# Redesigning a minibinder for a FAS1-like dehydratase domain, one mutation at a time

The target is the FAS1-like dehydratase domain-containing protein from Amycolatopsis coloradensis.

Target sequence: MEPNEHPPAQKVVTTVEIEVSRQQIRDFTIALGFPADDWDGELTAPATFPLALSMRALESALAQYGAELSEVVHRDQHFAYTRPIHSGDVLTATVSLSDSESIAKAGVITAITEIDDMSGNHVCTSTSTIVALATPGRRAG

Starting minibinder sequence: MKIKELIKILKKLGFKVEEMKFKSKKDKYILYIFTLKNPSDEEILESAKIVIESGGKKLLFKVENGDDIYLTIIVLEDEDEN

Predicted starting complex, target first:
């Protein structure tokens, strides 16, 4: 029997490819209360934009834990950028979730989304702390 | 609850709403982004109850914009191909 060490945080992991459009950035920017940008150059997405980009991937990842996106509440968010996201970027978003034992113990899912460009360069790491209203596999007593 | 009904309810509470459309090789969906500027505790509680009870696929969080705080709800809706 191997040691009872906590297994590494990971779970597949859905990877999506997303082309970032000017309209997407404008729509998200306006939703957050920033003024619309009318210039002709590339647009820069707000810092929280990765939440929108990765939402489908997050849904898919949660389903593997037996959780529905309708059954969770987002608690905390952190972003670590290497560079901003711009219109015209083609990105991959890869979502991993914390192990099920951590979820059962705390009712908390840590979702890590790695966003990379087409050349494989890191763009952003998005870390989301999500509270599950119904924790899969949890046992009382 | 249907998204059109949720939009009507949240707009009545003062939310603004924007749509973001996403396409990929095998997927099409819309994100509905609802924001409420500087909500009271009562507005936060009421909004959260409505969204949770709606059963929608959602994220609910706060976004800071200068001195303002926006209660932000993103609801994911699948889009059928036409």
């Amino acid at each position: 029997m191997e040691p009872n060490e906590h297994p590494p945080a990971q779970k597949v992991v859905t990877t999506v490819e997303i082309e970032v459009s000017r309209q997407q950035i404008r729509d998200f920017t306006i939703a957050l209360g920033f003024p619309a940008d009318d210039w002709d150059g590339e647009l820069t997405a707000p810092a929280t934009f990765p939440l929108a980009l990765s939402m489908r991937a997050l849904e898919s990842a949660l389903a593997q834990y037996g959780a529905e996106l309708s059954e969770v509440v987002h608690r905390d968010q952190h972003f670590a950028y290497t560079r901003p996201i711009h219109s015209g970027d083609v990105l991959t978003a890869t979502v991993s979730l914390s192990d099920s034992e951590s979820i059962a113990k705390a009712g908390v899912i840590t979702a890590i989304t790695e966003i990379d460009d087409m050349s494989g360069n890191h763009v952003c790491t998005s870390t989301s702390t999500i509270v599950a209203l119904a924790t899969p596999g949890r046992r009382a007593g | 609850m249907k998204i059109k009904e949720l939009i009507k309810i949240l707009k009545k509470l003062g939310f603004k709403v924007e749509e973001m459309k996403f396409k990929s090789k095998k997927d099409k969906y819309i994100l509905y982004i609802f924001t409420l500027k500087n909500p009271s505790d009562e507005e936060i509680l009421e909004s959260a109850k409505i969204v949770i009870e709606s059963g929608g696929k959602k994220l609910l969080f706060k976004v800071e914009n200068g001195d303002d705080i926006y209660l932000t709800i993103i609801v994911l809706e699948d889009e059928d191909e036409n």

Every structure and every binding outcome below is computed by prediction; none has been measured in a lab.

## Round 1: K58F

What happens when the lysine at position 58, on the binder's third strand, becomes phenylalanine?

Result: K58F is predicted to leave binding about where it was, so the baseline remains the starting design. K58's side chain hydrogen-bonds to the backbone of the target's S70. F58 cannot do that, but its ring rests against the same residue. One plausible reading is that the new contact makes up for the lost bond.

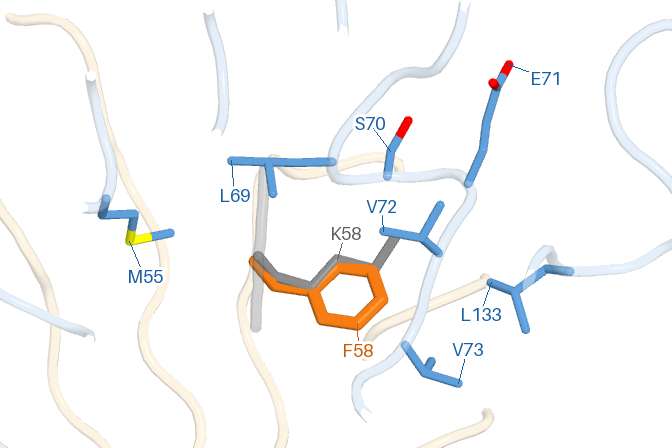
Round 1, K58F: the old side chain is gray, the new one orange, and the target's residues, including M55, L69 and S70, are blue. Dashes in these pictures mark polar contacts in a single prediction; the description keeps to bonds found in a majority of the models.

## Round 2: L76M

Can methionine stand in for leucine at position 76, on the binder's fourth strand?

Result: L76M is expected to make little difference, and the baseline stays. L76 lies against the target's M55 and R56. M76 keeps both neighbors and also reaches the target's E59. Both side chains are flexible and greasy, which probably explains why the swap is tolerated.

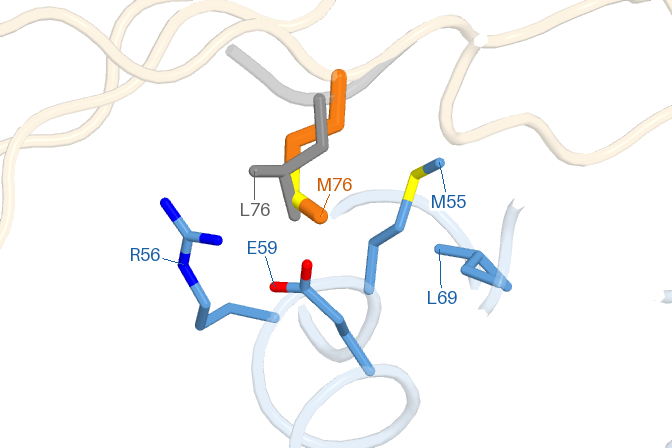
Round 2, L76M, with the target's M55, R56, E59 and L69.

## Round 3: M20A

How much does the long side chain of M20, on the binder's first strand, matter?

Result: M20A is predicted to weaken binding, and the baseline is kept. M20 touches five target residues: Q24, D27, F28, F49 and A52. A20 keeps only a faint contact with D27. Some contacts appear elsewhere, including a salt bridge from the binder's K25 to the target's E17, but they don't rescue the prediction. The likely reason is size: alanine is too short to fill the space methionine occupied.

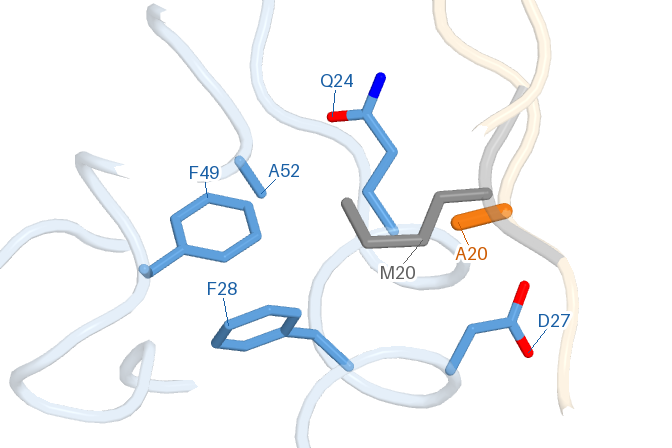
Round 3, M20A, with the target's Q24, D27, F28, F49 and A52.

## Round 4: E18F/N65E/Y70L

What if three positions change together, on the binder's first, third and fourth strands?

Result: E18F/N65E/Y70L is predicted to bind about as well as the baseline, which doesn't change. E18 sits near the target's D27, another negative charge, while also touching I30 and A31. F18 keeps those two hydrophobic neighbors and removes the charge clash. E65 still meets the target's F34, as N65 did, and L70 touches L32 where Y70 touched G33. The contacts are largely preserved, which fits the flat outcome, though the three mutations could be masking one another.

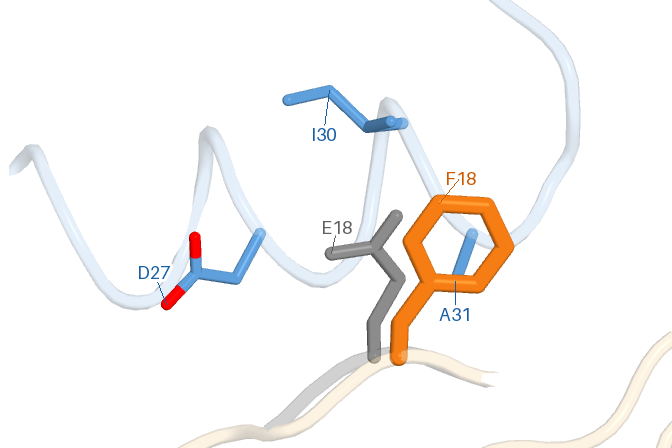
Round 4, showing E18F with the target's D27, I30 and A31.

## Round 5: L76Y

Position 76 again: does it accept a tyrosine?

Result: L76Y is expected to hurt badly, and the baseline stands. The prediction no longer settles on a reliable placement for the binder, so there are no new contacts to read. L76 had been lying against the target's M55 and R56. Tyrosine is bulkier and more rigid than leucine or methionine, so a poor fit is a reasonable guess.

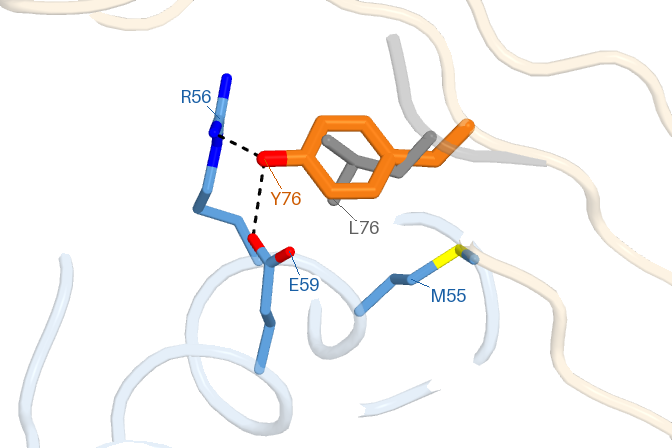
Round 5, L76Y, with the target's M55, R56 and E59.

## Round 6: M20T/L31V/N65L

Can smaller side chains serve at positions 20 and 31, with leucine at 65?

Result: M20T/L31V/N65L is predicted to weaken binding, so the baseline is unchanged. T20 gains a hydrogen bond to the target's D27 but loses M20's contacts with Q24, F28, F49 and A52. V31 still touches A52, and L65 still touches F34. The lost hydrophobic reach at position 20 is the most visible change and echoes M20A, although this trio cannot isolate it.

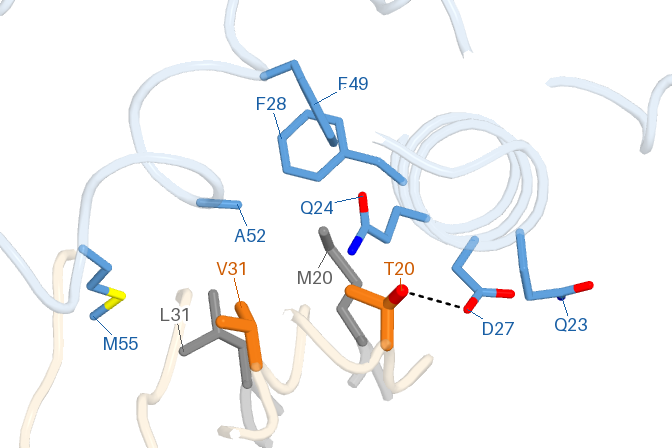
Round 6, showing M20T and L31V with target residues including Q24, D27, F28, F49, A52 and M55.

## Round 7: K58A

What if the side chain at position 58 is cut back to almost nothing?

Result: K58A is predicted to strengthen binding, and it becomes the new baseline. The gain is surprising on contacts alone: K58's hydrogen bond to the backbone of the target's S70 disappears, and A58 only grazes M55 and L69. Together with K58F, this suggests that the bond is dispensable. The contacts don't show why alanine does better than lysine.

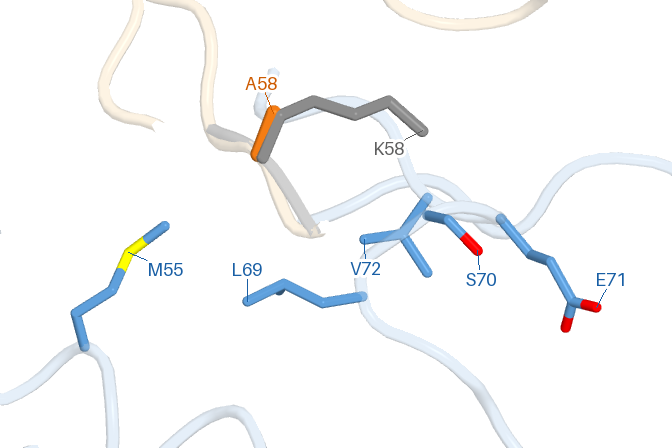
Round 7, K58A, with the target's M55, L69, S70, E71 and V72.

## Round 8: K28V

Does a hydrophobic residue suit position 28, at the start of the binder's second strand?

Result: K28V is expected to hurt, and the K58A baseline is retained. K28 made only a marginal contact with the target's R56, and V28 makes none that lasts. Farther away, the binder's I52 loses its contact with the target's L133. These are small changes, and they don't fully account for the drop.

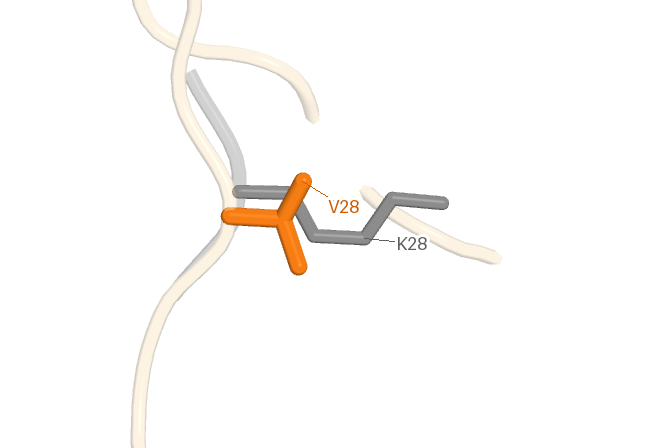
Round 8, K28V; no target residue is close enough to be drawn.

## Round 9: E18K/G56E/I74L

What do a reversed charge at 18, a new charge in the loop at 56 and a reshaped side chain at 74 do together?

Result: E18K/G56E/I74L is predicted to strengthen binding, and all three mutations enter the baseline. E18 sat near the like-charged D27 of the target; K18 forms a salt bridge with it instead, giving up contact with I30 and A31. E56 remains at the margin, near S70. L74 keeps I74's neighbors: L51, A52 and M55. Turning repulsion into attraction at position 18 is the clearest chemical gain, but the mutations arrive together, so none can claim the credit.

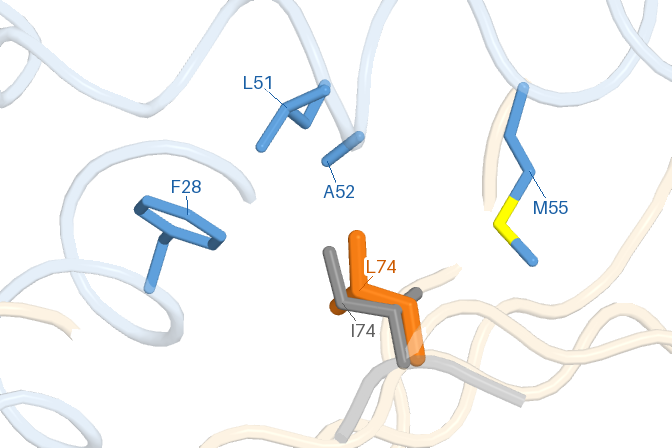
Round 9, showing I74L with the target's F28, L51, A52 and M55.

## Round 10: E56N/Y70D/L74I

What if position 74 returns to isoleucine while 56 becomes asparagine and 70 becomes aspartate?

Result: E56N/Y70D/L74I is predicted to weaken binding, and the baseline holds. N56 stays as marginal as E56. Y70 rests against the target's L32 and G33, whereas D70 only brushes L32. I74 keeps L51 and M55 but loses A52. Nearby, the binder's N65 also loses its hydrogen bond to the backbone of L32. A small charged group is a poor replacement for an aromatic ring beside leucine, which may contribute, but the mutations aren't separated.

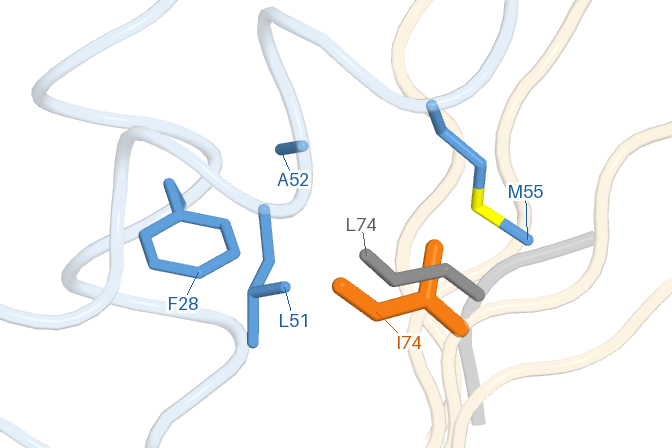
Round 10, showing L74I with the target's F28, L51, A52 and M55.

## Round 11: L31F/N65T/Y70G

Can the second strand take a larger ring at 31 while 65 and 70 shrink?

Result: L31F/N65T/Y70G is expected to hurt badly, leaving the baseline as it was. F31 keeps L31's contacts with the target's A52 and M55. T65 still touches F34 but loses N65's side-chain hydrogen bonds to the backbone of L32 and G33. G70, with no side chain to offer, loses Y70's contacts with L32 and G33. The losses gather at 65 and 70, so they are the likelier culprits, though the larger ring at 31 isn't cleared.

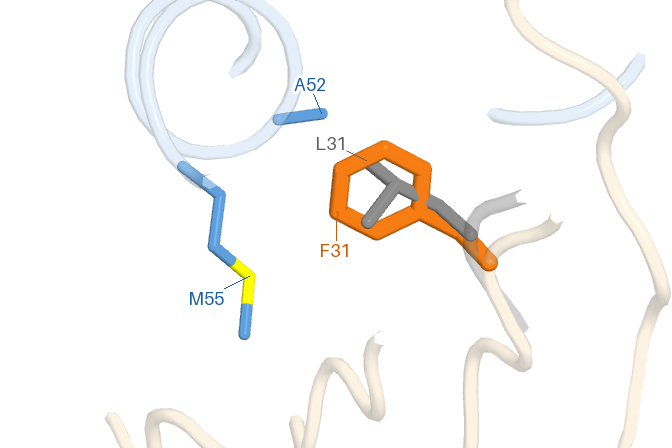
Round 11, showing L31F with the target's A52 and M55.

## Round 12: K25N

Is a charged lysine or a shorter polar asparagine better at position 25, in the loop after the binder's first strand?

Result: K25N is predicted to strengthen binding, and it joins the baseline. K25 formed a salt bridge with the target's E17. N25 gives that up for hydrogen bonds to E17's backbone, one from its own backbone and one from its side chain. Next door, the binder's K26 now touches V16. Asparagine's short amide is well suited to hydrogen bonding at close range, which may outweigh the lost charge pairing.

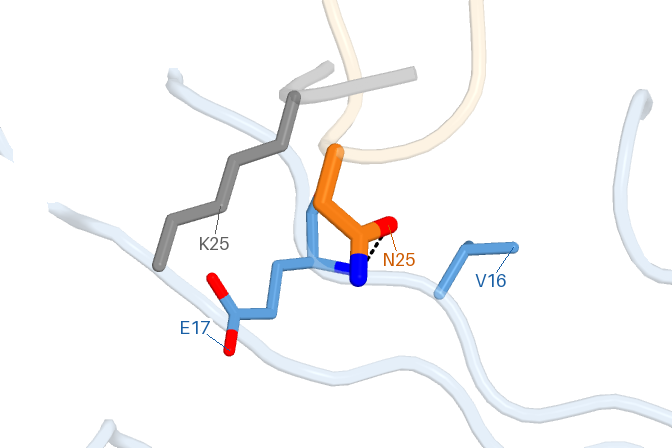
Round 12, K25N, with the target's V16 and E17.

## Round 13: T35P

Will the binder's second strand accept a proline at position 35?

Result: T35P is expected to hurt badly, and the baseline stays. The model can't place this variant with any confidence. T35 touches the target's A31 and hydrogen-bonds to its backbone through the side chain. Proline has no hydroxyl to make that bond, and its ring restricts the backbone, so it is probably a poor guest in this strand.

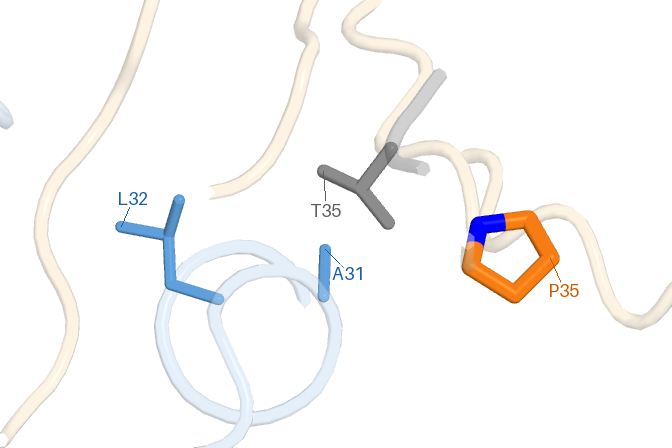
Round 13, T35P, laid onto the earlier design's pose, with the target's A31 and L32.

## Round 14: E56K

Does the sign of the charge at loop position 56 matter?

Result: E56K is predicted to change little, so E56 stays in the baseline. Glutamate and lysine both come only marginally close to the target's S70. With so little contact to gain or lose, a flat result is unsurprising.

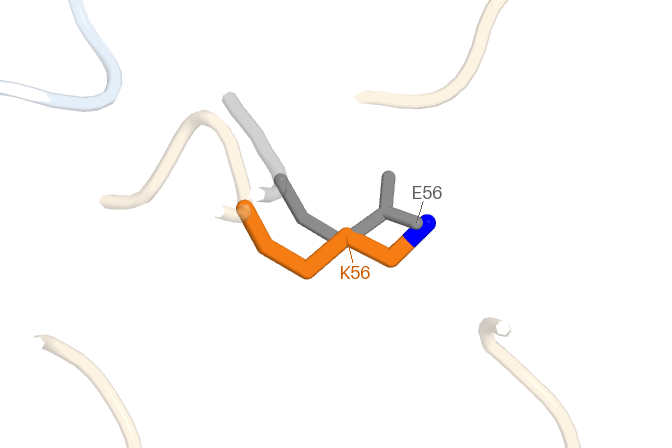
Round 14, E56K; no target residue is close enough to be drawn.

## Round 15: E77Y

Can an aromatic residue find something to hold at position 77, on the binder's fourth strand?

Result: E77Y is expected to be roughly neutral, and the baseline is kept. E77 has only a slight contact with the target's R56, and Y77 has no steady one. The side chain seems to sit too far out for its chemistry to count for much.

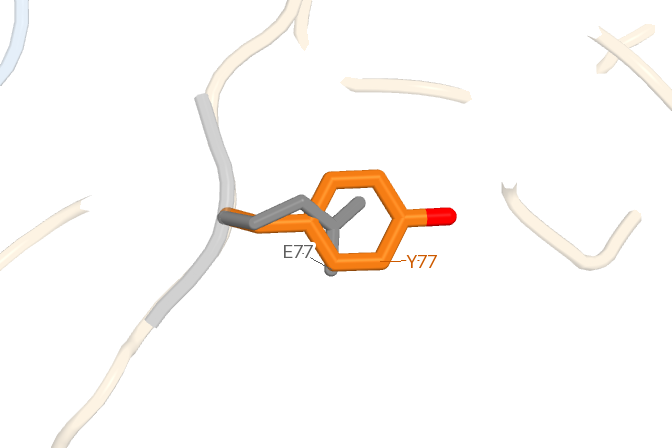
Round 15, E77Y; no target residue is close enough to be drawn.

## Round 16: I33S

What if I33, on the binder's second strand, becomes a small polar serine?

Result: I33S is expected to hurt badly, and the baseline survives. I33 lies against the target's F28 and A31; S33 loses F28 and keeps only a trace of A31. The binder's N65 also loses its hydrogen bond to the backbone of L32. Serine is smaller and more polar, so it probably leaves these hydrophobic neighbors poorly covered.

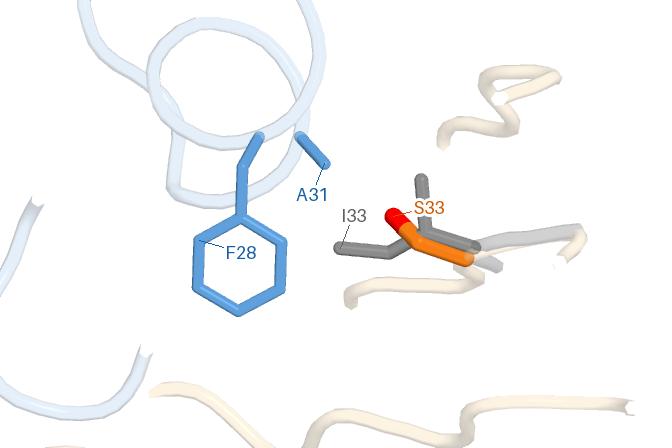
Round 16, I33S, with the target's F28 and A31.

## Round 17: E56S

Does position 56 need a charge at all?

Result: E56S is predicted to leave binding much the same, so the baseline keeps E56. S56 has the same marginal contact with the target's S70. As with lysine here, there is little interface for the side chain to influence.

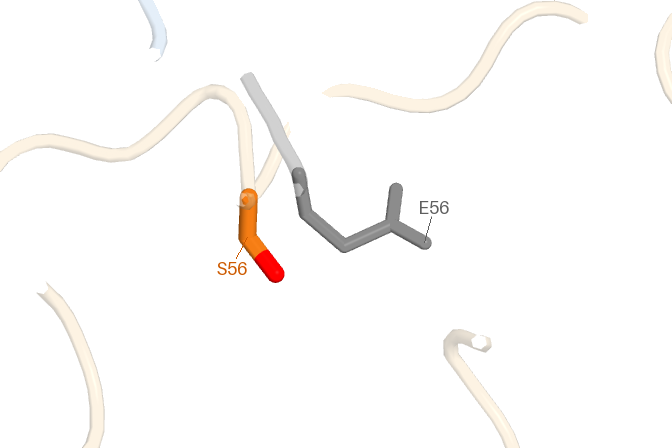
Round 17, E56S; no target residue is close enough to be drawn.

## The final design

The best design is the baseline from Round 12, which carries E18K, K25N, G56E, K58A and I74L. It is predicted to bind much more strongly than the starting design.

Final minibinder sequence: MKIKELIKILKKLGFKVKEMKFKSNKDKYILYIFTLKNPSDEEILESAKIVIESGEKALLFKVENGDDIYLTILVLEDEDEN

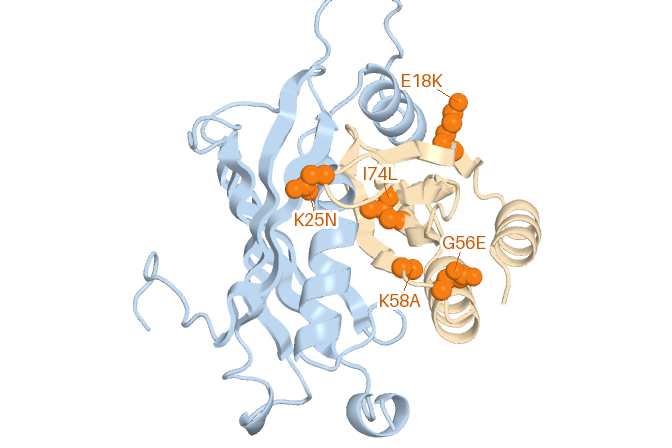
The whole final complex, with the target pale blue, the binder pale orange, and the side chains that differ from the start shown as orange spheres.

## What this target wants from a binder

The predictions favor a hydrophobic core across the binder's strands. M20 and I33 cover the target's F28, and position 20 wants length: alanine loses out alone, and threonine does within a trio. I33 should stay greasy. Position 76 accepts leucine or methionine but not tyrosine. At 74, leucine appears in a winning trio and isoleucine in a losing one, which is only a hint.

Around that core, polar groups do best when matched to a partner. Lysine at 18 can pair with the target's D27, though its gain came in company. Asparagine at 25 suits the backbone of E17, and this mutation was tested alone. T35 is worth keeping for its bond to A31's backbone, and proline there is best avoided.

N65 and Y70 deserve caution. Both meet the loop around G33 and F34 or its neighbor L32, and the heaviest loss there came when both shrank together. Leucine at 70 was tolerated in one trio, so tyrosine may not be essential.

Finally, not every contact is worth defending. Alanine at 58 is favored despite losing a hydrogen bond, while 56 and 77 seem indifferent to the changes tried alone. Yet K28, also at the margin, did not tolerate valine, so a sparse contact list is no guarantee that a position is free to change.